Client: Which surface of the target does this antibody Fv cover?

Consultant: It covers a helix and the neighbouring strands of a putative Se/S carrier protein-like domain-containing protein from Proteinivoraceae, a surface that mixes acidic and hydrophobic side chains. All structures here are computed, and each shift in binding is a model's estimate for that variant, not a measurement.

Client: The target sequence is: MKYKLLAFESNHDSLMAEDLLLSNGITIDPIPVPRHLRKDCNLGLKIKEEDITTVESILTGKIQYHIYDYQM

The starting design is: VH: EVQLQQSGAELVKPGASVKLSCTASGFTNLFARIHWVKQRPEQGLEWIGRILPVIGYTKYDPKFQGKATITADTSSNSAYLQLSSLTSEDTAVYYCSRRNDWREMDYWGQGTLVTVSA VL: DIQMTQSPSSLSASLGGKVTITCKASQDKPIIVAWYQHKPGKGPRLLIHYNSDLQPGIPSRFSGSGSGRDYSFSISNLEPEDIATYYCLQLSAIPTFGGGTKLEIK

The predicted pose of the binder on its target:
Amino acid sequence: MKYKLLAFESNHDSLMAEDLLLSNGITIDPIPVPRHLRKDCNLGLKIKEEDITTVESILTGKIQYHIYDYQM
Amino acid sequence: EVQLQQSGAELVKPGASVKLSCTASGFTNLFARIHWVKQRPEQGLEWIGRILPVIGYTKYDPKFQGKATITADTSSNSAYLQLSSLTSEDTAVYYCSRRNDWREMDYWGQGTLVTVSA
Amino acid sequence: DIQMTQSPSSLSASLGGKVTITCKASQDKPIIVAWYQHKPGKGPRLLIHYNSDLQPGIPSRFSGSGSGRDYSFSISNLEPEDIATYYCLQLSAIPTFGGGTKLEIK
């Protein structure tokens, strides 16, 4: 199973994104963003790779985000 | 293993306030979410709201805004539900629940009975 | 906000039989549905999450399906321990429970 990790500019943005994605039927897993990817201990969202195009269509223009590969 | 331990039953008078507690044990996930759910006698389940304890972010069902206040204390791994201006309609069992990975509300406490009686 | 209309409100069935409970969403939009079992004196127990995914440790005789506005939950090979009230829960906005279905086994 392949995943992507979404990171945000703030925990507030992460929570807003979570609510928006859940409201659009997207499965999410909130996890910490690894420190080597961001300096702060920020709330990230783990997303199934198959959903990433839909996630991008929901978030772009509404909430700033960054996408990273995440392997189990 | 994850356990949610809720505070004991409450018998309170109309107009008072009450604060219920929910303490999680058996995990260290800083991003756990604590949900509160109400069940009136012989009625169904109602979602009240949730908190993300690490940053204090809350979300409520609009019909509980002004009635319910959810707070948390990460040092004691606890969340709280405060109910204000109590009436007989607040007589219910209140459950706390938490998320563990992909699943919403996958662990539940036993419930706390609140009885509002003159 | 999305209302979930659950039916039937009560249901009686025979041991070894099959029952199906439905929830209908008030809006036709993507949502996530979970199904819970609730017995008196205990907290609810998650059975099905994300529409059809069986919670670990739950027997495969429990199943869920659905999309759009129409969601179904089934129990096959009914056992006495299945006497309970069952709820759907939608998760895509302000979470809301269906009204519940009280299952009795005769």
């Amino acid at each position: 199973m392949k995943y992507k990790l979404l990171a945000f500019e703030s925990n507030h943005d992460s929570l807003m994104a979570e609510d928006l994605l859940l409201s659009n039927g997207i499965t999410i897993d909130p996890i910490p963003v690894p420190r080597h990817l961001r300096k702060d201990c920020n709330l990230g969202l783990k997303i199934k790779e198959e959903d990433i195009t839909t996630v991008e269509s929901i978030l772009t223009g509404k909430i700033q985000y960054h996408i990273y590969d995440y392997q189990m | 293993e994850v356990q949610l331990q809720q505070s004991g039953a409450e018998l309170v008078k109309p107009g008072a306030s009450v604060k219920l507690s929910c303490t999680a044990s058996g995990f260290t996930n800083l991003f756990a979410r604590i949900h509160w759910v109400k069940q009136r006698p012989e009625q169904g389940l109602e979602w009240i709201g949730r908190i993300l304890p690490v940053i204090g972010y809350t979300k409520y069902d609009p019909k509980f805004q002004g009635k319910a206040t959810i707070t948390a204390d990460t040092s004691s791994n606890s969340a709280y539900l405060q109910l204000s201006s109590l009436t007989s309609e607040d007589t219910a069992v209140y459950y706390c629940s938490r998320r563990n990975d992909w699943r919403e509300m996958d662990y539940w406490g036993q419930g706390t009975l609140v009885t509002v009686s003159a | 906000d999305i209302q979930m209309t659950q039916s039937p409100s009560s249901l009686s069935a025979s041991l070894g039989g099959k029952v199906t409970i439905t929830c209908k969403a008030s809006q036709d939009k993507p949502i996530i549905v979970a199904w819970y079992q609730h017995k008196p004196g205990k907290g609810p127990r998650l059975l099905i999450h994300y529409n059809s995914d069986l919670q670990p440790g739950i027997p495969s005789r429990f199943s869920g399906s659905g999309s759009g506005r129409d969601y179904s939950f089934s129990i096959s090979n009914l056992e006495p321990e299945d006497i309970a009230t069952y709820y759907c829960l939608q998760l895509s906005a302000i979470p809301t429970f269906g009204g519940g279905t009280k299952l009795e086994i005769k």

Consultant: I mark heavy-chain residues H: and light-chain residues L:, numbering each chain sequentially. Target residues have no prefix. Each round is compared with the parent sequence, the best design so far.

Client: What does L:S92->I in CDR-L3 do?

Consultant: Predicted affinity decreases. The serine only grazes L22 and S23 on the target helix, and a branched hydrophobic side chain may fit poorly there. The variant cannot be placed reliably, so that remains a guess.

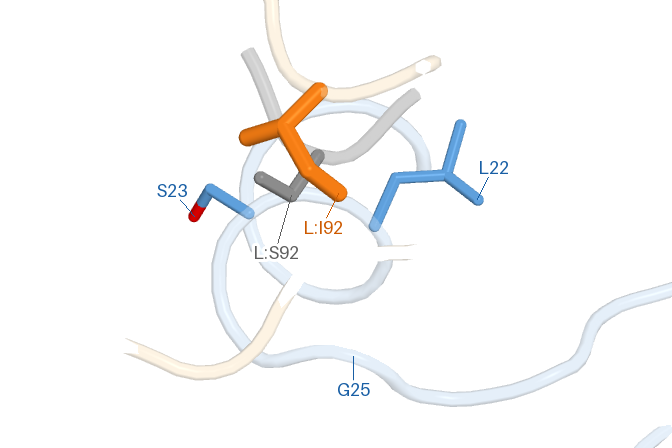
L:S92->I is shown near L22, S23 and G25, with the old side chain gray, the new one orange and target residues blue. Throughout, dashed lines are the polar contacts of just the one model drawn; the text follows the consensus of the predictions, so the two can differ.

Client: And L:I32->V together with L:L91->P?

Consultant: The modelled interaction gets weaker. In the parent sequence, L:I32 in CDR-L1 rests against G25, and L:L91 in CDR-L3 brushes L22. Valine shortens one side chain and proline constrains the backbone, but the new pose is too uncertain to blame either.

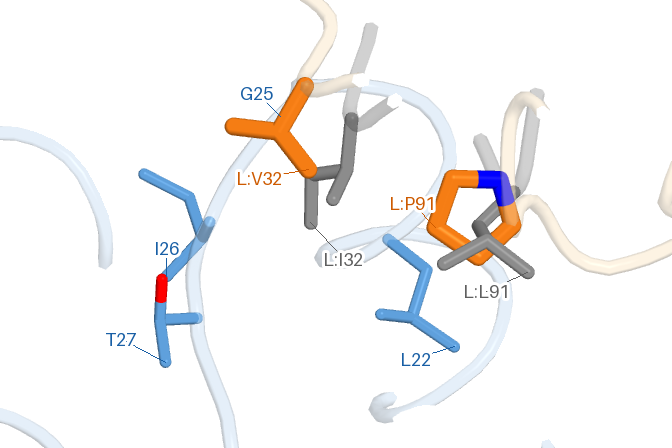
L:I32->V and L:L91->P are overlaid on the earlier pose, near L22, G25, I26 and T27.

Client: How about H:F31->Y with H:D101->E?

Consultant: The pair is predicted to boost binding, and both changes enter the parent sequence. In CDR-H1, the phenylalanine lies against I31, P32 and L43, while the tyrosine here keeps only P32. In CDR-H3, the longer glutamate grazes I28 as well as D29. Elsewhere, L:K29 gains a hydrogen bond to the S23 backbone. That bond may help, but neither change can be credited alone.

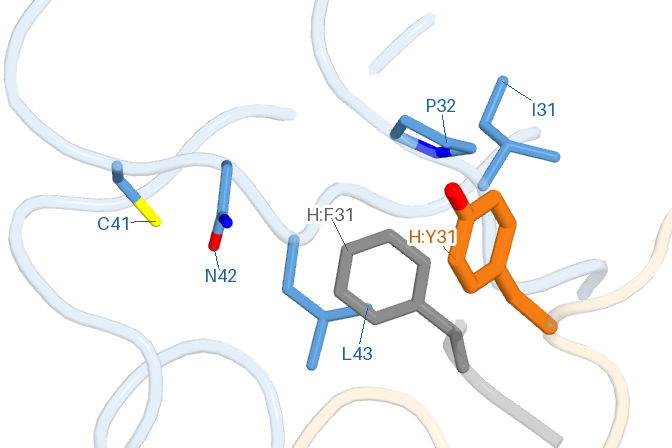
H:F31->Y is shown with I31, P32, C41, N42 and L43.

Client: What happens with H:W102->E in CDR-H3?

Consultant: Predicted affinity decreases. The tryptophan spreads across Y3, T27, I28, D29, K46 and I47. Glutamate probably cannot replace that broad ring surface, although the variant has no dependable pose to confirm this.

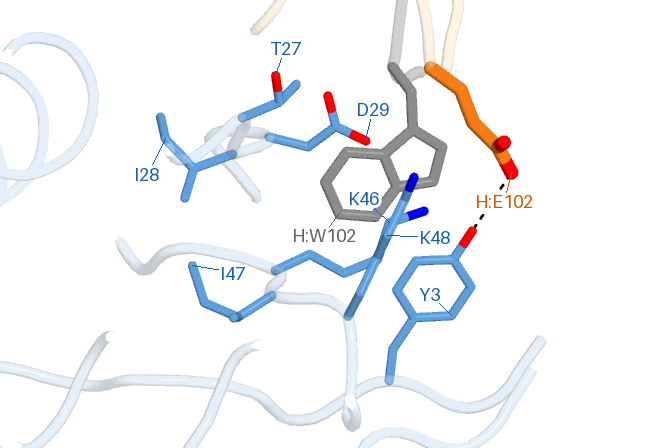
H:W102->E is shown with Y3, T27, I28, D29 and K46 to K48.

Client: What about L:I32->N?

Consultant: The modelled interaction gets stronger, so the asparagine is carried forward. The isoleucine sits against the loop residues G25 and T27, whereas asparagine makes no lasting target contact. The contacts do not explain the gain, though a polar side chain may be more comfortable at this edge.

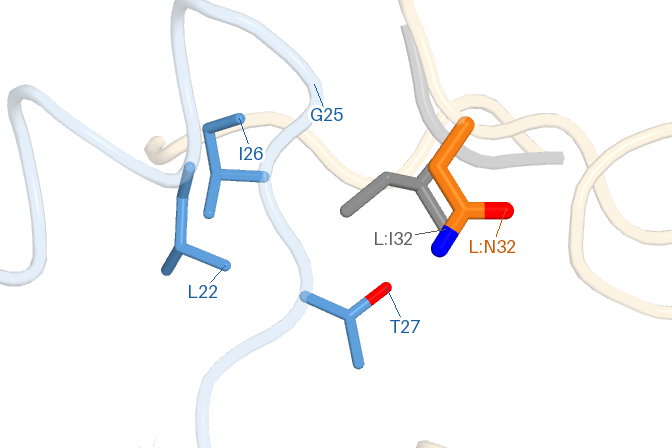
L:I32->N is shown with L22, G25, I26 and T27.

Client: How does H:W102->E fare on this parent sequence?

Consultant: It is predicted to diminish binding. The glutamate forms a salt bridge with K48, which the tryptophan now also touches, and its backbone hydrogen-bonds to T27. H:R33 also gains a bond to the I28 backbone, and H:L52 reaches P30. These additions apparently cannot repay the lost aromatic packing.

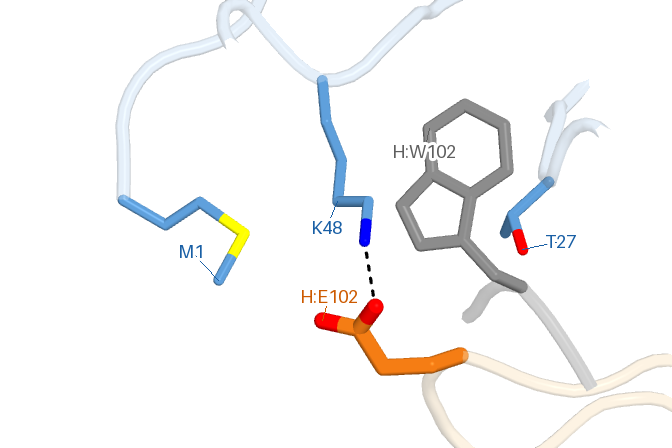
H:W102->E is shown near M1, T27 and K48, with the old binder overlaid on the new pose.

Client: And L:L91->W?

Consultant: Predicted affinity decreases. Like the leucine, the tryptophan merely skims L22. The extra bulk buys no further target contact and might crowd the binder's own loops, but the contacts reveal no cause.

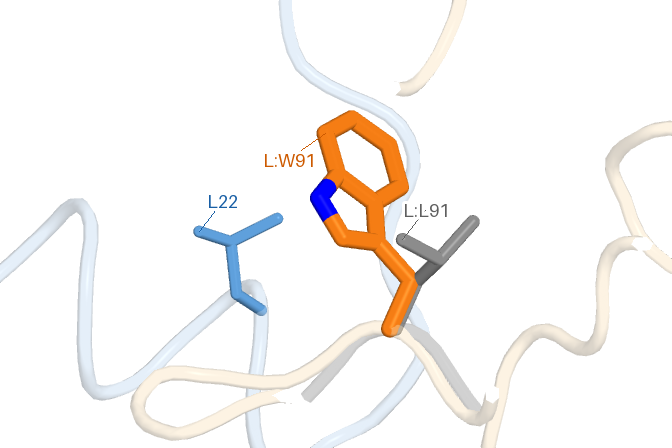
L:L91->W is shown beside L22.

Client: What does H:Y57->H do in CDR-H2?

Consultant: Predicted affinity increases, and the histidine joins the parent sequence. Both rings lie against L15 on the helix. H:I55 gains contact with N11 and L:P30 forms a backbone-to-backbone hydrogen bond with G25, while H:R50 loses its salt bridge to D19. The smaller ring may let the binder settle more favorably.

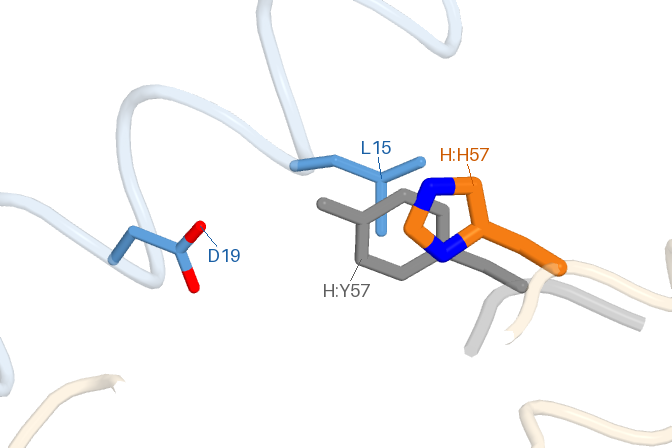
H:Y57->H is shown with L15 and D19.

Client: With that histidine present, what comes of H:W102->E?

Consultant: The modelled interaction gets much weaker. The tryptophan's whole footprint gives way to a hydrogen bond with Y3, and H:I55 loses N11. A polar link seems a poor substitute for a ring covering this patch.

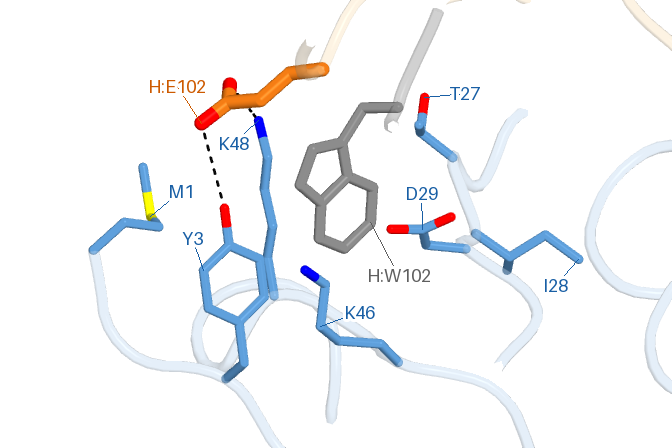
H:W102->E is shown with M1, Y3, T27 to D29, K46 and K48.

Client: How about H:R99->K in CDR-H3?

Consultant: Predicted affinity is essentially unchanged, and the parent sequence keeps arginine. Lysine likewise hydrogen-bonds to the I28 backbone and leans on P30, which H:Y31 now touches too. Either long, positive side chain appears able to fill this role.

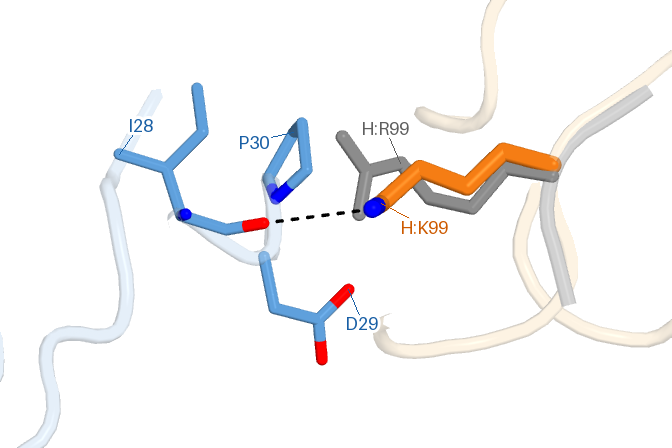
H:R99->K is shown with I28, D29 and P30.

Client: And H:R33->H in CDR-H1?

Consultant: It is predicted to diminish binding sharply. Arginine forms a salt bridge with E18 and rests on P30, whereas the shorter, mostly neutral histidine only hydrogen-bonds to E18. H:R99 trades its hold on I28 and P30 for contact with D29, and H:Y31 loses L43. New contacts from H:N29 to D29 and H:I55 to L15 do not compensate. Arginine's reach and charge probably help seat its neighbours too.

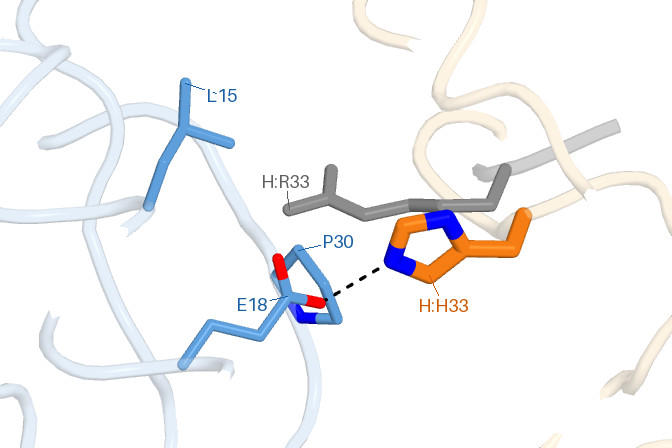
H:R33->H is shown with L15, E18 and P30.

Client: What if H:W102->E comes with L:A93->P?

Consultant: The modelled interaction gets weaker. The proline in CDR-L3 extends alanine's contact with D19 to L22 and S23, but the glutamate again offers only a hydrogen bond to Y3. Losing tryptophan is the likely cause, given its earlier results, and the proline's own effect is unresolved.

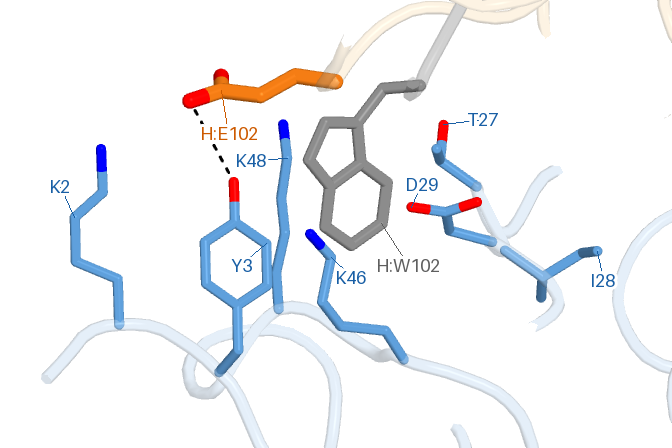
H:W102->E is shown with K2, Y3, T27 to D29, K46 and K48.

Client: What does H:R99->E do?

Consultant: Predicted affinity decreases steeply. The contacts with I28 and P30 vanish, glutamate finds no stable partner, and the binder adopts a different pose. Unlike lysine, it cannot donate a side-chain hydrogen bond to a backbone carbonyl, and nearby D29 may repel it.

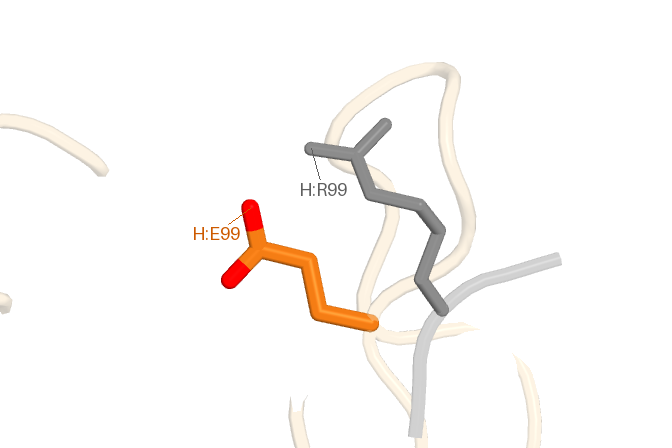
H:R99->E is shown with the old binder overlaid on the new pose and no target residue close enough to draw.

Client: And H:N100->Q with L:L91->I?

Consultant: Together they are predicted to diminish binding. Neither amide at H:100 in CDR-H3 holds the target, and isoleucine grazes L22 as leucine does. H:E101 and L:S92 gain hydrogen bonds to D29 and L22, but H:Y31 loses I31, L:P30 its bond to G25, and L:A93 its contact with D19. The cost seems indirect and cannot be assigned to either change.

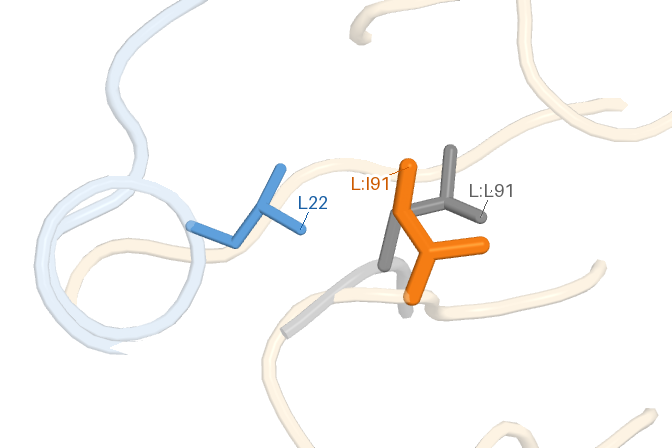
L:L91->I is shown beside L22.

Client: What about H:Y31->E with H:W102->D?

Consultant: The modelled interaction gets far weaker. In this parent sequence the tyrosine covers I31, P32 and L43 and hydrogen-bonds to N42, while glutamate retains only P32. Aspartate keeps only K48 from the tryptophan's patch, forming a salt bridge. The pose shifts: H:R50 pairs with E18, H:L52 moves from L43 to P30, and H:I55 meets L43. Losing both rings plausibly explains the drop, though their shares cannot be separated.

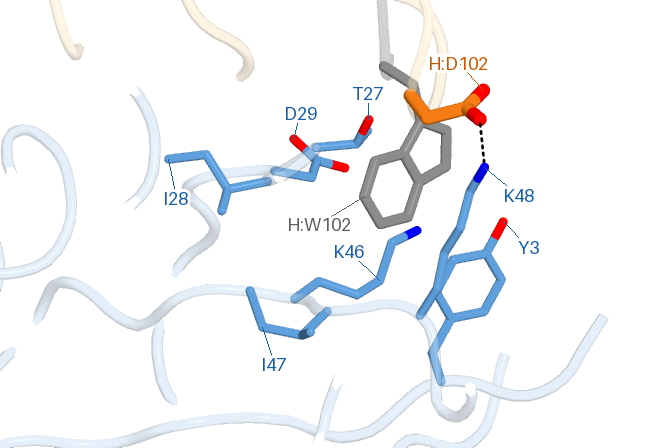
H:W102->D is shown with Y3, T27 to D29 and K46 to K48.

Client: Which design comes out best overall?

Consultant: The one carrying H:F31->Y, H:D101->E, L:I32->N and H:Y57->H. Its predicted affinity is far higher than the starting design's, and its modelled interface is moderately confident.

Its sequence is: VH: EVQLQQSGAELVKPGASVKLSCTASGFTNLYARIHWVKQRPEQGLEWIGRILPVIGHTKYDPKFQGKATITADTSSNSAYLQLSSLTSEDTAVYYCSRRNEWREMDYWGQGTLVTVSA VL: DIQMTQSPSSLSASLGGKVTITCKASQDKPINVAWYQHKPGKGPRLLIHYNSDLQPGIPSRFSGSGSGRDYSFSISNLEPEDIATYYCLQLSAIPTFGGGTKLEIK

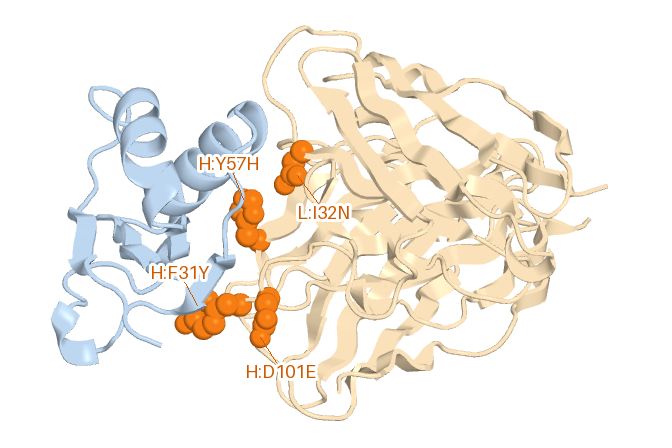
The final complex shows the target in pale blue, the binder in pale orange and the side chains that differ from the start as orange spheres.

Client: So what does this target want from a binder?

Consultant: The predictions favor a broad aromatic ring at H:102, where tryptophan covers Y3, T27 to D29 and K46 to K48. They also favor long, positive side chains flanking P30: arginine at H:33 to pair with E18, and arginine or lysine at H:99 to bond with the I28 backbone.

Around that core, the best model has tyrosine at H:31 over I31, P32 and L43, and a compact histidine at H:57 against L15. H:L52, H:I55 and H:K59 meet L43, N11 and D19 respectively, although their roles are untested. The light chain lines the edge through L:P30, L:Y50 and L:A93, and polar asparagine is preferred to isoleucine at L:32.

The predictions argue against acidic residues at H:99 or H:102, histidine at H:33, and bulkier hydrophobic residues at L:91 or L:92. Even a new salt bridge to K48 is not expected to make up for losing the tryptophan.